# Nanobody design against a bacterial nucleoid-associated protein

The target is a bacterial nucleoid-associated protein.

Target sequence: MFNKLKQIKDLRNQAKTMQAQLAEIVVVGKGNGGKIMVTLDGNQVVQGVKVEEGQSTSEIENGFKNAMQDATKQLQREMAMKMKDLGGLEAFKEMLG

Starting nanobody, numbered sequentially rather than by an antibody scheme: QVQLQESGGGLVQPGGSLRLSCAASGLTSRSSPVGWFRQAPGKEREFVAMILWRGISPDYADSVKGRFTISRDNGKNTVYLQMDSLKPEDTAVYYCAAAPKLTPYYLDPEKWDSWGQGTQVTVSS

Predicted complex (target, then binder):
């Protein structure tokens, strides 16, 4: 019983550490030539959105979609580079929990 | 307290190169951006480049892409701006700046909390 409680506590601490490490990975996705920008962190939380004035609803909708696609691609690259720096897939999986 | 100190400005001929340095201390987050802005006489301060304090994906103003490179040295807490193929239009006071976190409004100088004193770059024959 006490070993299970310690295992649960250790897993929670690893998850908190992973969340903090992922939060330090931040990317900027751009749409409509930079008229729409989003910031996305490694936990896939959108931290902020910029929409320049003077765009139609359709332009904003398409630009946001493109900005999120751009941010997601950048995040995938940053995560892959982090995995390489940490010494491969197993180290990266352990960081993620 | 974030403290920023620029160095490396000077006079160069068109086509020349300079490397600016920004010694930075007191940054508390790895997602803190550090960047460069510049202000020519009679103009507003404009974005040049930025890098996350611990990040790896820099960004640049369109006017300097391919000519300027921002980088950092983890061991010296220093951010650099390598400026190549300099033009007379690059003449300005260059400021190092920092903010507590990256936002999508990083092109706006009003969104940056800490500033250095500036270093003059003059590109002239």
């Amino acid at each position: 019983m006490f070993n299970k409680l310690k295992q649960i506590k250790d897993l929670r601490n690893q998850a908190k550490t992973m969340q903090a490490q992922l939060a330090e990975i931040v990317v900027v996705g751009k749409g409509n030539g930079g008229k729409i920008m989003v910031t996305l962190d490694g936990n896939q939380v959108v931290q902020g959105v910029k929409v320049e004035e003077g765009q139609s609803t359709s332009e904003i909708e398409n630009g946001f979609k493109n900005a999120m696609q751009d941010a997601t691609k950048q995040l995938q690259r940053e995560m892959a580079m982090k995995m390489k720096d940490l010494g491969g897939l197993e180290a990266f999986k352990e960081m993620l929990g | 307290q974030v403290q920023l100190q620029e160095s490396g400005g000077g006079l160069v001929q068109p086509g020349g190169s300079l490397r600016l340095s920004c010694a930075a201390s007191g940054l508390t987050s790895r997602s803190s951006p550090v960047g460069w802005f510049r202000q020519a006489p009679g103009k507003e301060r404009e974005f040049v480049a930025m890098i996350l304090w611990r990040g790896i994906s820099p960004d640049y103003a369109d006017s300097v892409k391919g000519r300027f490179t921002i980088s950092r040295d983890n061991g010296k807490n220093t951010v650099y701006l390598q400026m190549d193929s300099l033009k007379p239009e690059d003449t300005a006071v260059y400021y190092c700046a920092a903010a507590p976190k990256l936002t999508p409004y990083y092109l706006d100088p009003e969104k940056w909390d800490s500033w250095g004193q500036g270093t003059q770059v003059t590109v002239s024959s």

All structures and binding effects described here are computed predictions, not experimental results.

## The CDR2 loop

The first mutant combines R54G and S57N in the nanobody's CDR2 and is predicted to bind about as tightly as the starting design, which remains the baseline. Neither residue at position 54 keeps hold of the target. Ser57 hydrogen-bonds to the target's helical Glu78, whereas Asn57 bonds to the backbone of strand residue Val26 and rests against Val27, apparently an even trade.

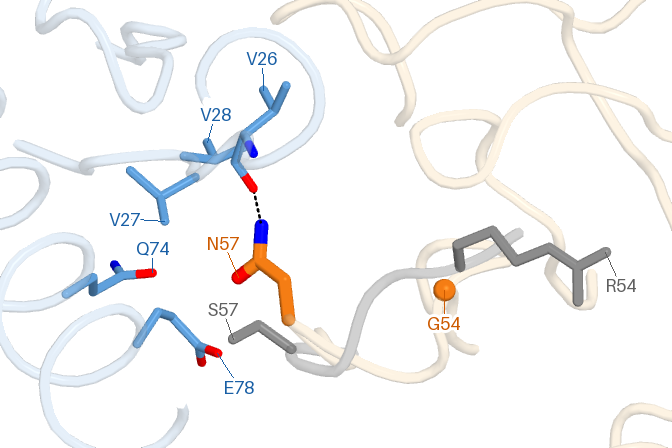
S57N and R54G near target Val26, Val27 and Glu78, with old side chains gray, new ones orange and target residues blue. Dashes in these pictures mark polar contacts in a single prediction; some don't hold up in repeat predictions, and the text doesn't count them.

## The loops over the target's strands

With R30I in CDR1 and L102G in CDR3, the nanobody is predicted to bind much more weakly, and no reliable bound structure emerges. Arg30 lies against target Glu24, bonding to it through the backbone, while Leu102 covers Val26, Val28 and Thr39 on the target's strands. Glycine would leave that largely hydrophobic patch bare, a plausible cause, though the mutations are not separated.

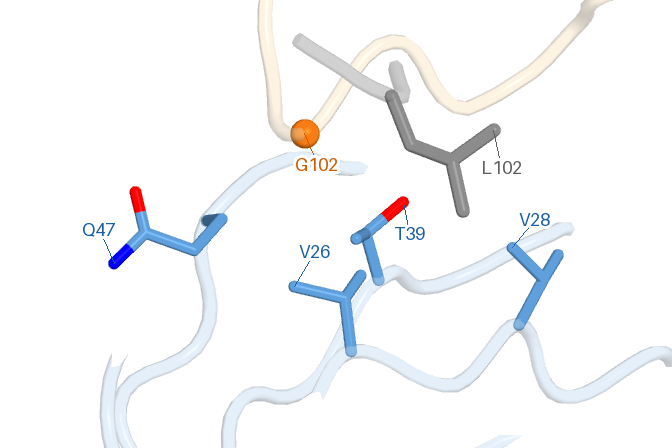
L102G beside target Val26, Val28 and Thr39.

The triple mutant L52M, L102F and Y105M is also predicted to bind far more weakly, with its placement uncertain. In the baseline, Leu52 of CDR2 joins Leu102 on target Val26, and Tyr105 of CDR3 leans on target Lys50. All the replacements are hydrophobic, which suggests that shape matters as well as greasiness.

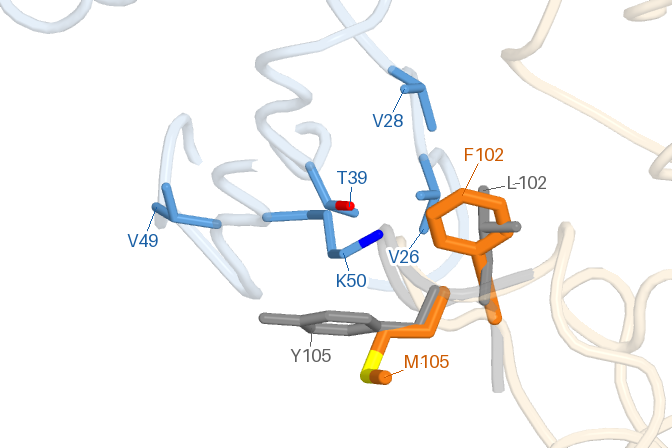
L102F and Y105M with target Val26, Val28, Thr39 and Lys50.

Pairing L102R with Y105G gives much weaker predicted binding and no dependable model of the complex. Arginine would bring a charge onto the target's valines, and glycine would remove the ring beside its Lys50. Either could be costly.

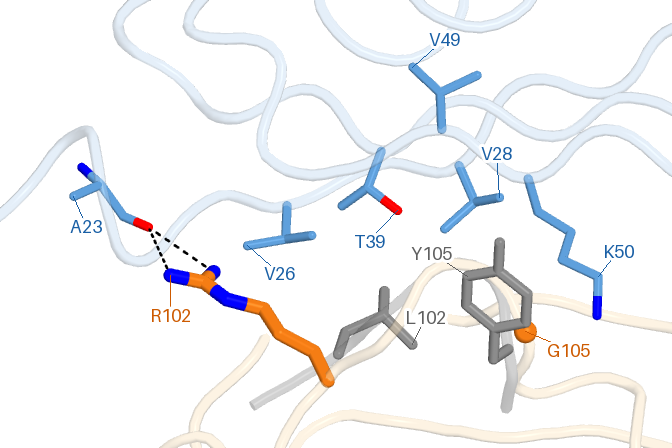
L102R and Y105G near target Val26, Val28 and Lys50.

The CDR3 mutant T103S and D108R is predicted to bind far more weakly and cannot be placed reliably. Thr103 only grazes target Thr39, and Asp108 has no lasting partner on the target, so the contacts do not explain the loss. The charge reversal might disturb the loop itself.

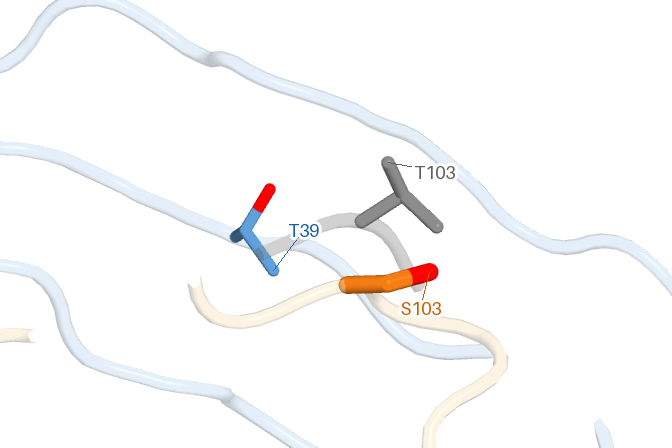
T103S next to target Thr39.

Much weaker binding is predicted for S31D, S57I and Y105H, again without a trustworthy structure. Ser31 of CDR1 makes a backbone hydrogen bond to target Glu24, where aspartate could meet charge repulsion. Isoleucine cannot reproduce Ser57's side-chain bond to target Glu78, and histidine offers target Lys50 a smaller ring. Their separate effects are unknown.

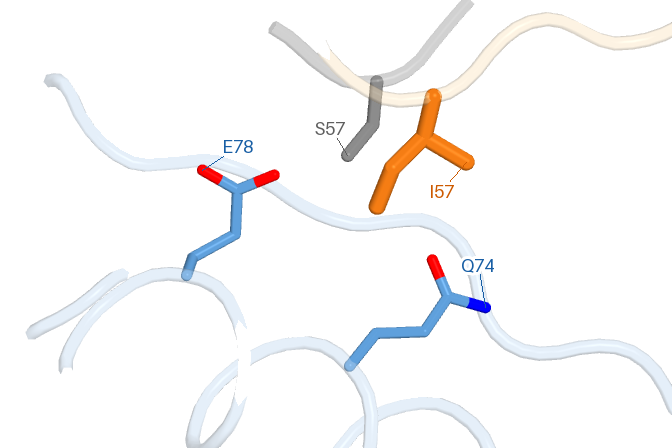
S57I near target Gln74 and Glu78.

R30S alone leaves predicted binding essentially unchanged and is not kept. Ser30 merely brushes target Glu24, but neighbouring Ser31 settles against target Val26. Arginine seems dispensable here, which points toward L102G as the likelier cause of the loss in the R30I and L102G pair.

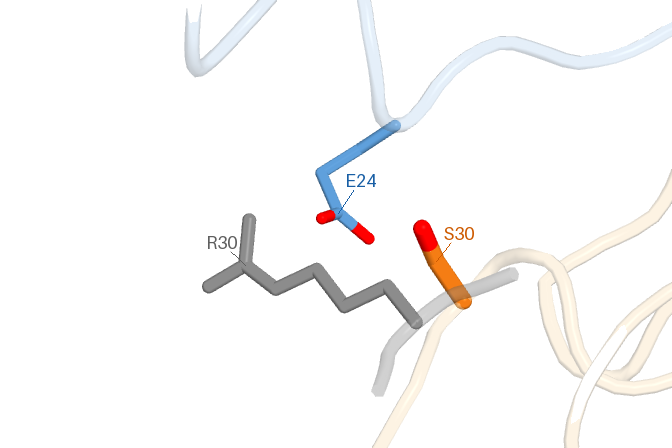
R30S beside target Glu24.

The single CDR3 mutant Y106W is predicted to bind much more weakly. Tyr106 sits against Val28 and Met37 on the target's strands, whereas the tryptophan version has no convincing bound arrangement. The larger ring may not fit this site.

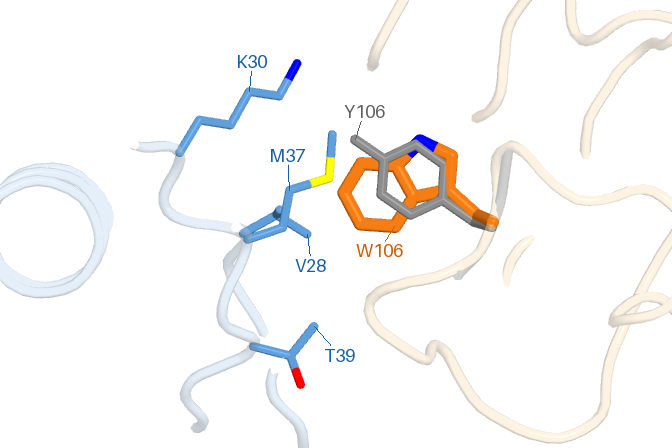
Y106W, with the mutant laid onto the earlier design's pose, near target Val28, Lys30, Met37 and Thr39.

P104E, also in CDR3, is predicted to bind more tightly and becomes the baseline. Pro104 nestles among target Met37, Thr39, Gly48, Val49 and Lys50. Glutamate keeps most of that packing, and its side chain adds hydrogen bonds to Thr39 and the Val49 backbone. Its own backbone, which has the NH that proline lacks, also bonds to Thr39. Satisfying these polar groups probably explains the gain.

Elsewhere, the nanobody's Ser31 meets target Val26 as Leu52 leaves it. Its Ile56 shifts toward target Arg77 and engages Glu78 through a backbone hydrogen bond instead of packing.

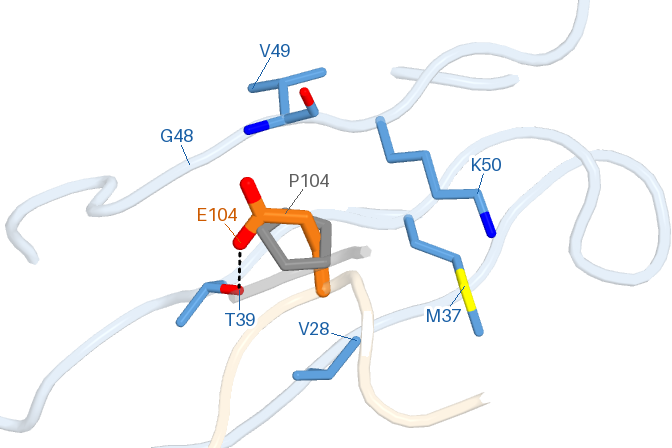
P104E among target Met37, Thr39, Gly48, Val49 and Lys50.

## The helical face and its coupling to CDR3

Adding R30F, I56V and S57Q yields a mutant predicted to bind more tightly, and all three mutations carry forward. Arg30 by now only skims the target, whereas Phe30 lies against Ile25 and the helical Met81 and Lys82, whose hydrocarbon portions suit an aromatic ring. Val56 preserves Ile56's contacts with target Arg77, Met81 and Glu78. Gln57 gives up serine's side-chain bond to Glu78, keeps the backbone bond and reaches target Gln74. In CDR3, Tyr106 exchanges target Met37 for a hydrogen bond to Lys30.

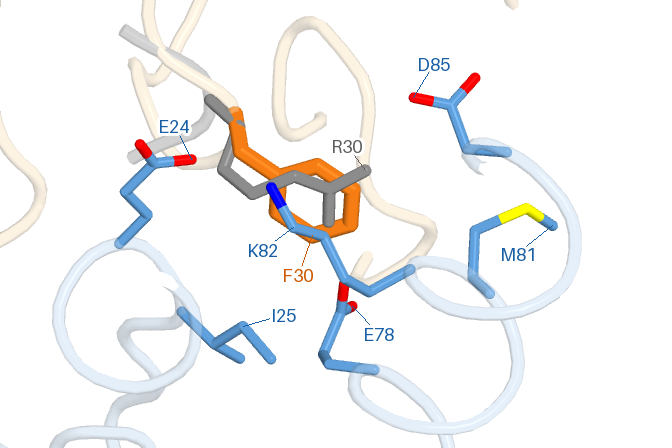
R30F with target Ile25, Met81 and Lys82.

Reverting one position with Q57S produces about the same predicted binding, so the baseline keeps glutamine. Serine loses target Gln74 but regains its side-chain bond to Glu78, and the backbone bond persists. The preceding gain therefore probably comes from Phe30, Val56 or both.

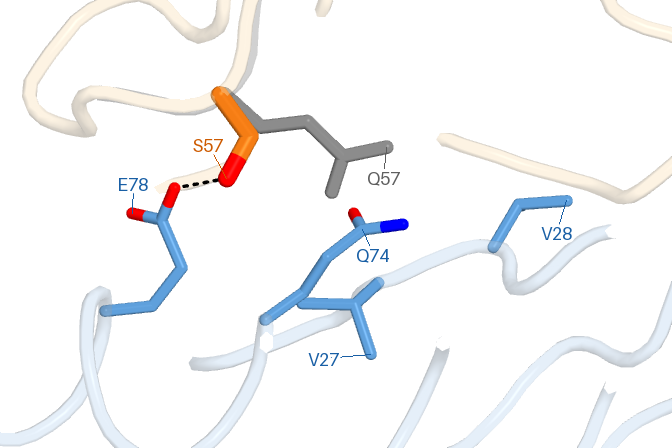
Q57S near target Gln74 and Glu78.

The double reversion F30R and E104P is predicted to bind far more weakly. Arg30 makes only glancing contact with target Glu24, abandoning phenylalanine's hydrophobic patch, and Pro104 packs without glutamate's hydrogen bonds. The nanobody also loses Ser31's hold on target Val26 and Gln57's bond to Glu78. New contacts from Tyr105 and Tyr106 apparently cannot compensate.

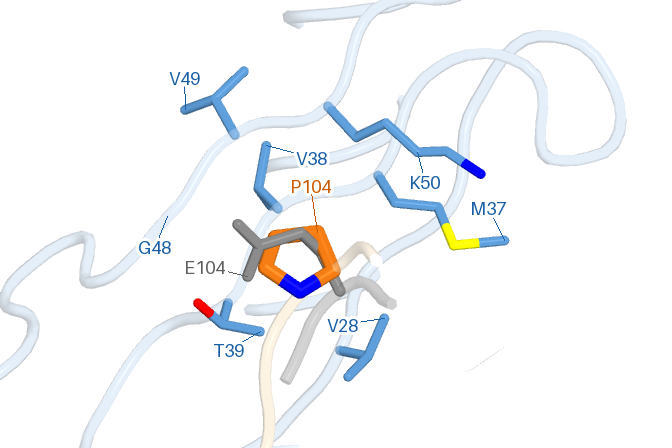
E104P among target Met37, Thr39, Val49 and Lys50.

For Q57F, the prediction is much weaker binding. The ring contacts target Val27, Gln74 and Glu78, and the nanobody's Arg54 gains a salt bridge to Glu78. However, both Val56 and residue 57 lose their backbone bonds to Glu78, and Phe30 leaves target Met81 and Lys82. The bulky ring seems to unseat the nanobody from the helix.

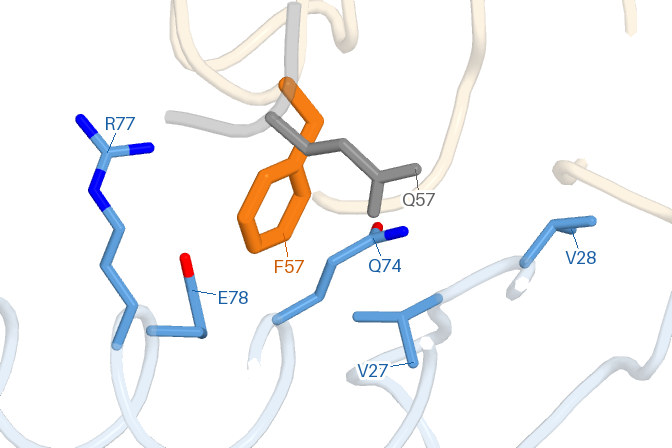
Q57F beside target Val27, Gln74 and Glu78.

R54N is predicted to bind far more weakly too. Arg54 only brushes target Met81 and Asp85, and Asn54 makes no sustained contact. Yet Phe30 again loses target Met81 and Lys82, and Ser31 loses its bond to the Val26 backbone. Arginine's reach and charge may steady this arrangement, a role it apparently lacks in the starting design, where the mutant containing R54G holds level.

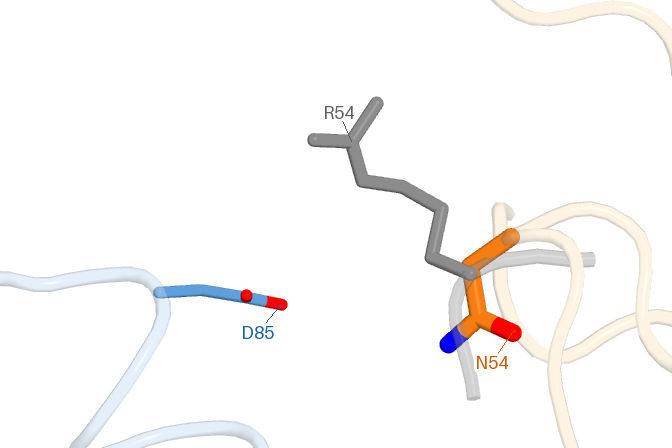
R54N near target Asp85.

Together, F30R and Y105N give weaker predicted binding. Of phenylalanine's target partners, Arg30 retains only Lys82, while the short Asn105 scarcely reaches target Lys50. Glu104 loses its bond to the target's Val49 backbone, although Tyr106 recovers Met37. Reduced packing at either mutated site could be responsible.

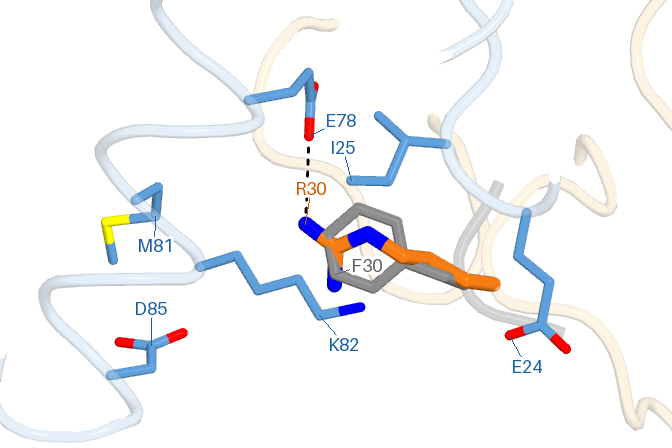
F30R with target Ile25, Met81 and Lys82.

The mutant carrying S31T and R54S is likewise predicted to bind more weakly. Thr31 keeps serine's bonds to the backbone of target Glu24 and Val26, but leans on Ile25 and Glu78 instead of Val26. Ser54 hydrogen-bonds to Glu78, while Val56 and Gln57 lose their backbone bonds to it. The new bond seems a poor substitute, though neither mutation is isolated.

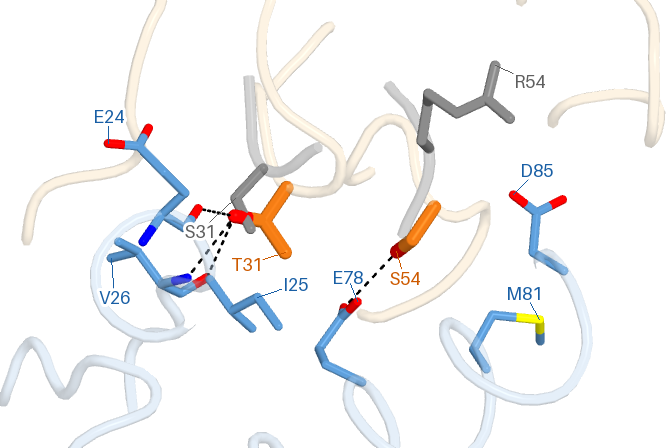
S31T and R54S near target Glu24, Ile25, Val26 and Glu78.

## CDR3 and the valine patch

L102V with Y106L is predicted to bind much more weakly, leaving the bound structure uncertain. In the baseline, Leu102 spans target Val26, Val27 and Val28, and Tyr106 rests on Val28 while bonding to target Lys30. The smaller replacements may underfill this surface, and leucine cannot supply the hydroxyl.

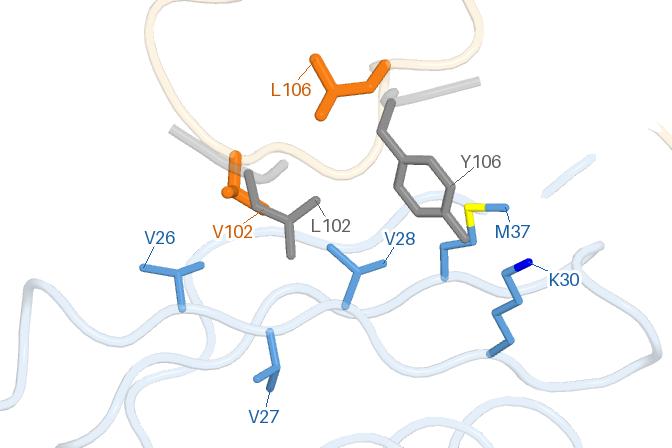
L102V and Y106L over target Val26, Val27, Val28 and Lys30.

With P58T in CDR2 and K101R in CDR3, the nanobody is predicted to bind more tightly, making this the new baseline. Lys101 only grazes target Gln47, whereas Arg101 lies against Val26, extending coverage of the valine patch. Tyr106 returns to target Met37 as Leu107 leaves it, and gives up its bond to Lys30. Neither residue at position 58 holds the target, so Arg101 is the more visible explanation, but threonine could help through loop shape.

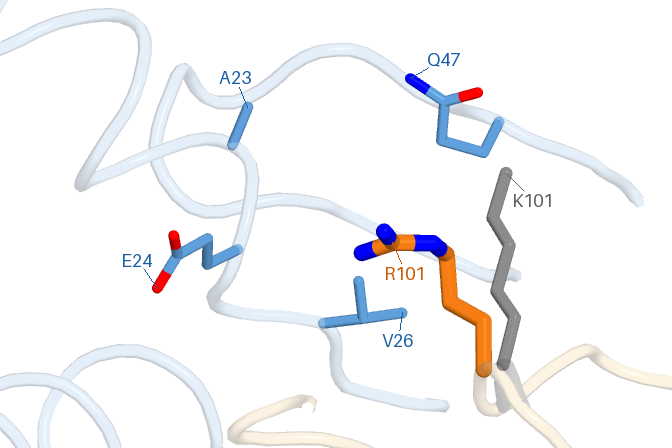
K101R near target Val26 and Gln47.

E110D in CDR3 makes no appreciable difference to predicted binding and is not adopted. Neither acid has a persistent target contact, and the charge is conserved.

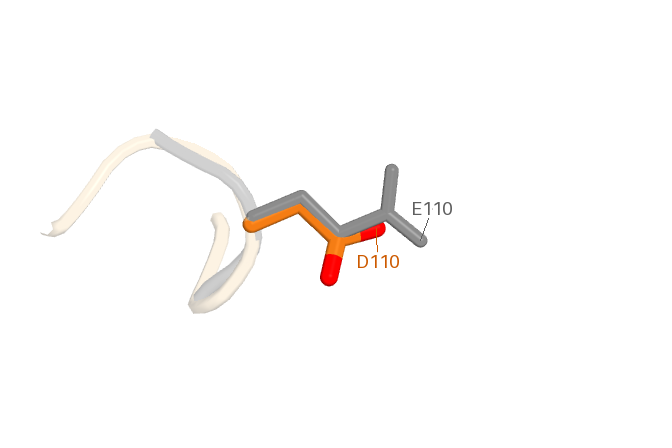
E110D, with no target residue close enough to be drawn.

## What the target wants from a binder

The best design carries R30F, I56V, S57Q, P58T, K101R and P104E. It is predicted to bind much more tightly than the starting nanobody, with a confidently modelled interface.

Final sequence: QVQLQESGGGLVQPGGSLRLSCAASGLTSFSSPVGWFRQAPGKEREFVAMILWRGVQTDYADSVKGRFTISRDNGKNTVYLQMDSLKPEDTAVYYCAAAPRLTEYYLDPEKWDSWGQGTQVTVSS

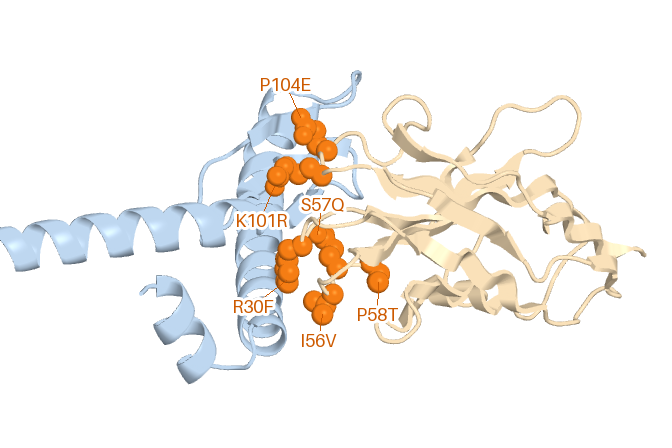
The final complex, with the target pale blue, the nanobody pale orange and side chains that differ from the start as orange spheres.

On the strands, the predictions favor closely fitted coverage of target Val26, Val27, Val28 and Met37, supplied by the nanobody's Arg101, Leu102 and Tyr106. Beside these, position 104 benefits from a glutamate that both packs and hydrogen-bonds to target Thr39 and the Val49 backbone, while Tyr105 covers target Lys50.

On the helical side, they favor an aromatic residue at nanobody position 30 against target Ile25, Met81 and Lys82. Position 56 suits a branched hydrophobic residue on target Arg77 and Met81, and position 57 a polar one such as glutamine or serine, both bonding to target Glu78 through their backbones. Ser31 bonds to the target's backbone at Glu24 and Val26. In the final model, Arg54 forms a salt bridge with target Asp85, and Asp59 forms one with target Lys30.

The predictions argue against tryptophan at 106, phenylalanine at 57 and shortening Arg54 once the helical contacts are in place. Every mutant altering Leu102 or Tyr105 is also predicted to bind more weakly, though always alongside other changes. Above all, a new local contact appears to be a poor bargain when it costs the backbone bonds to Glu78 or the packing against the helix.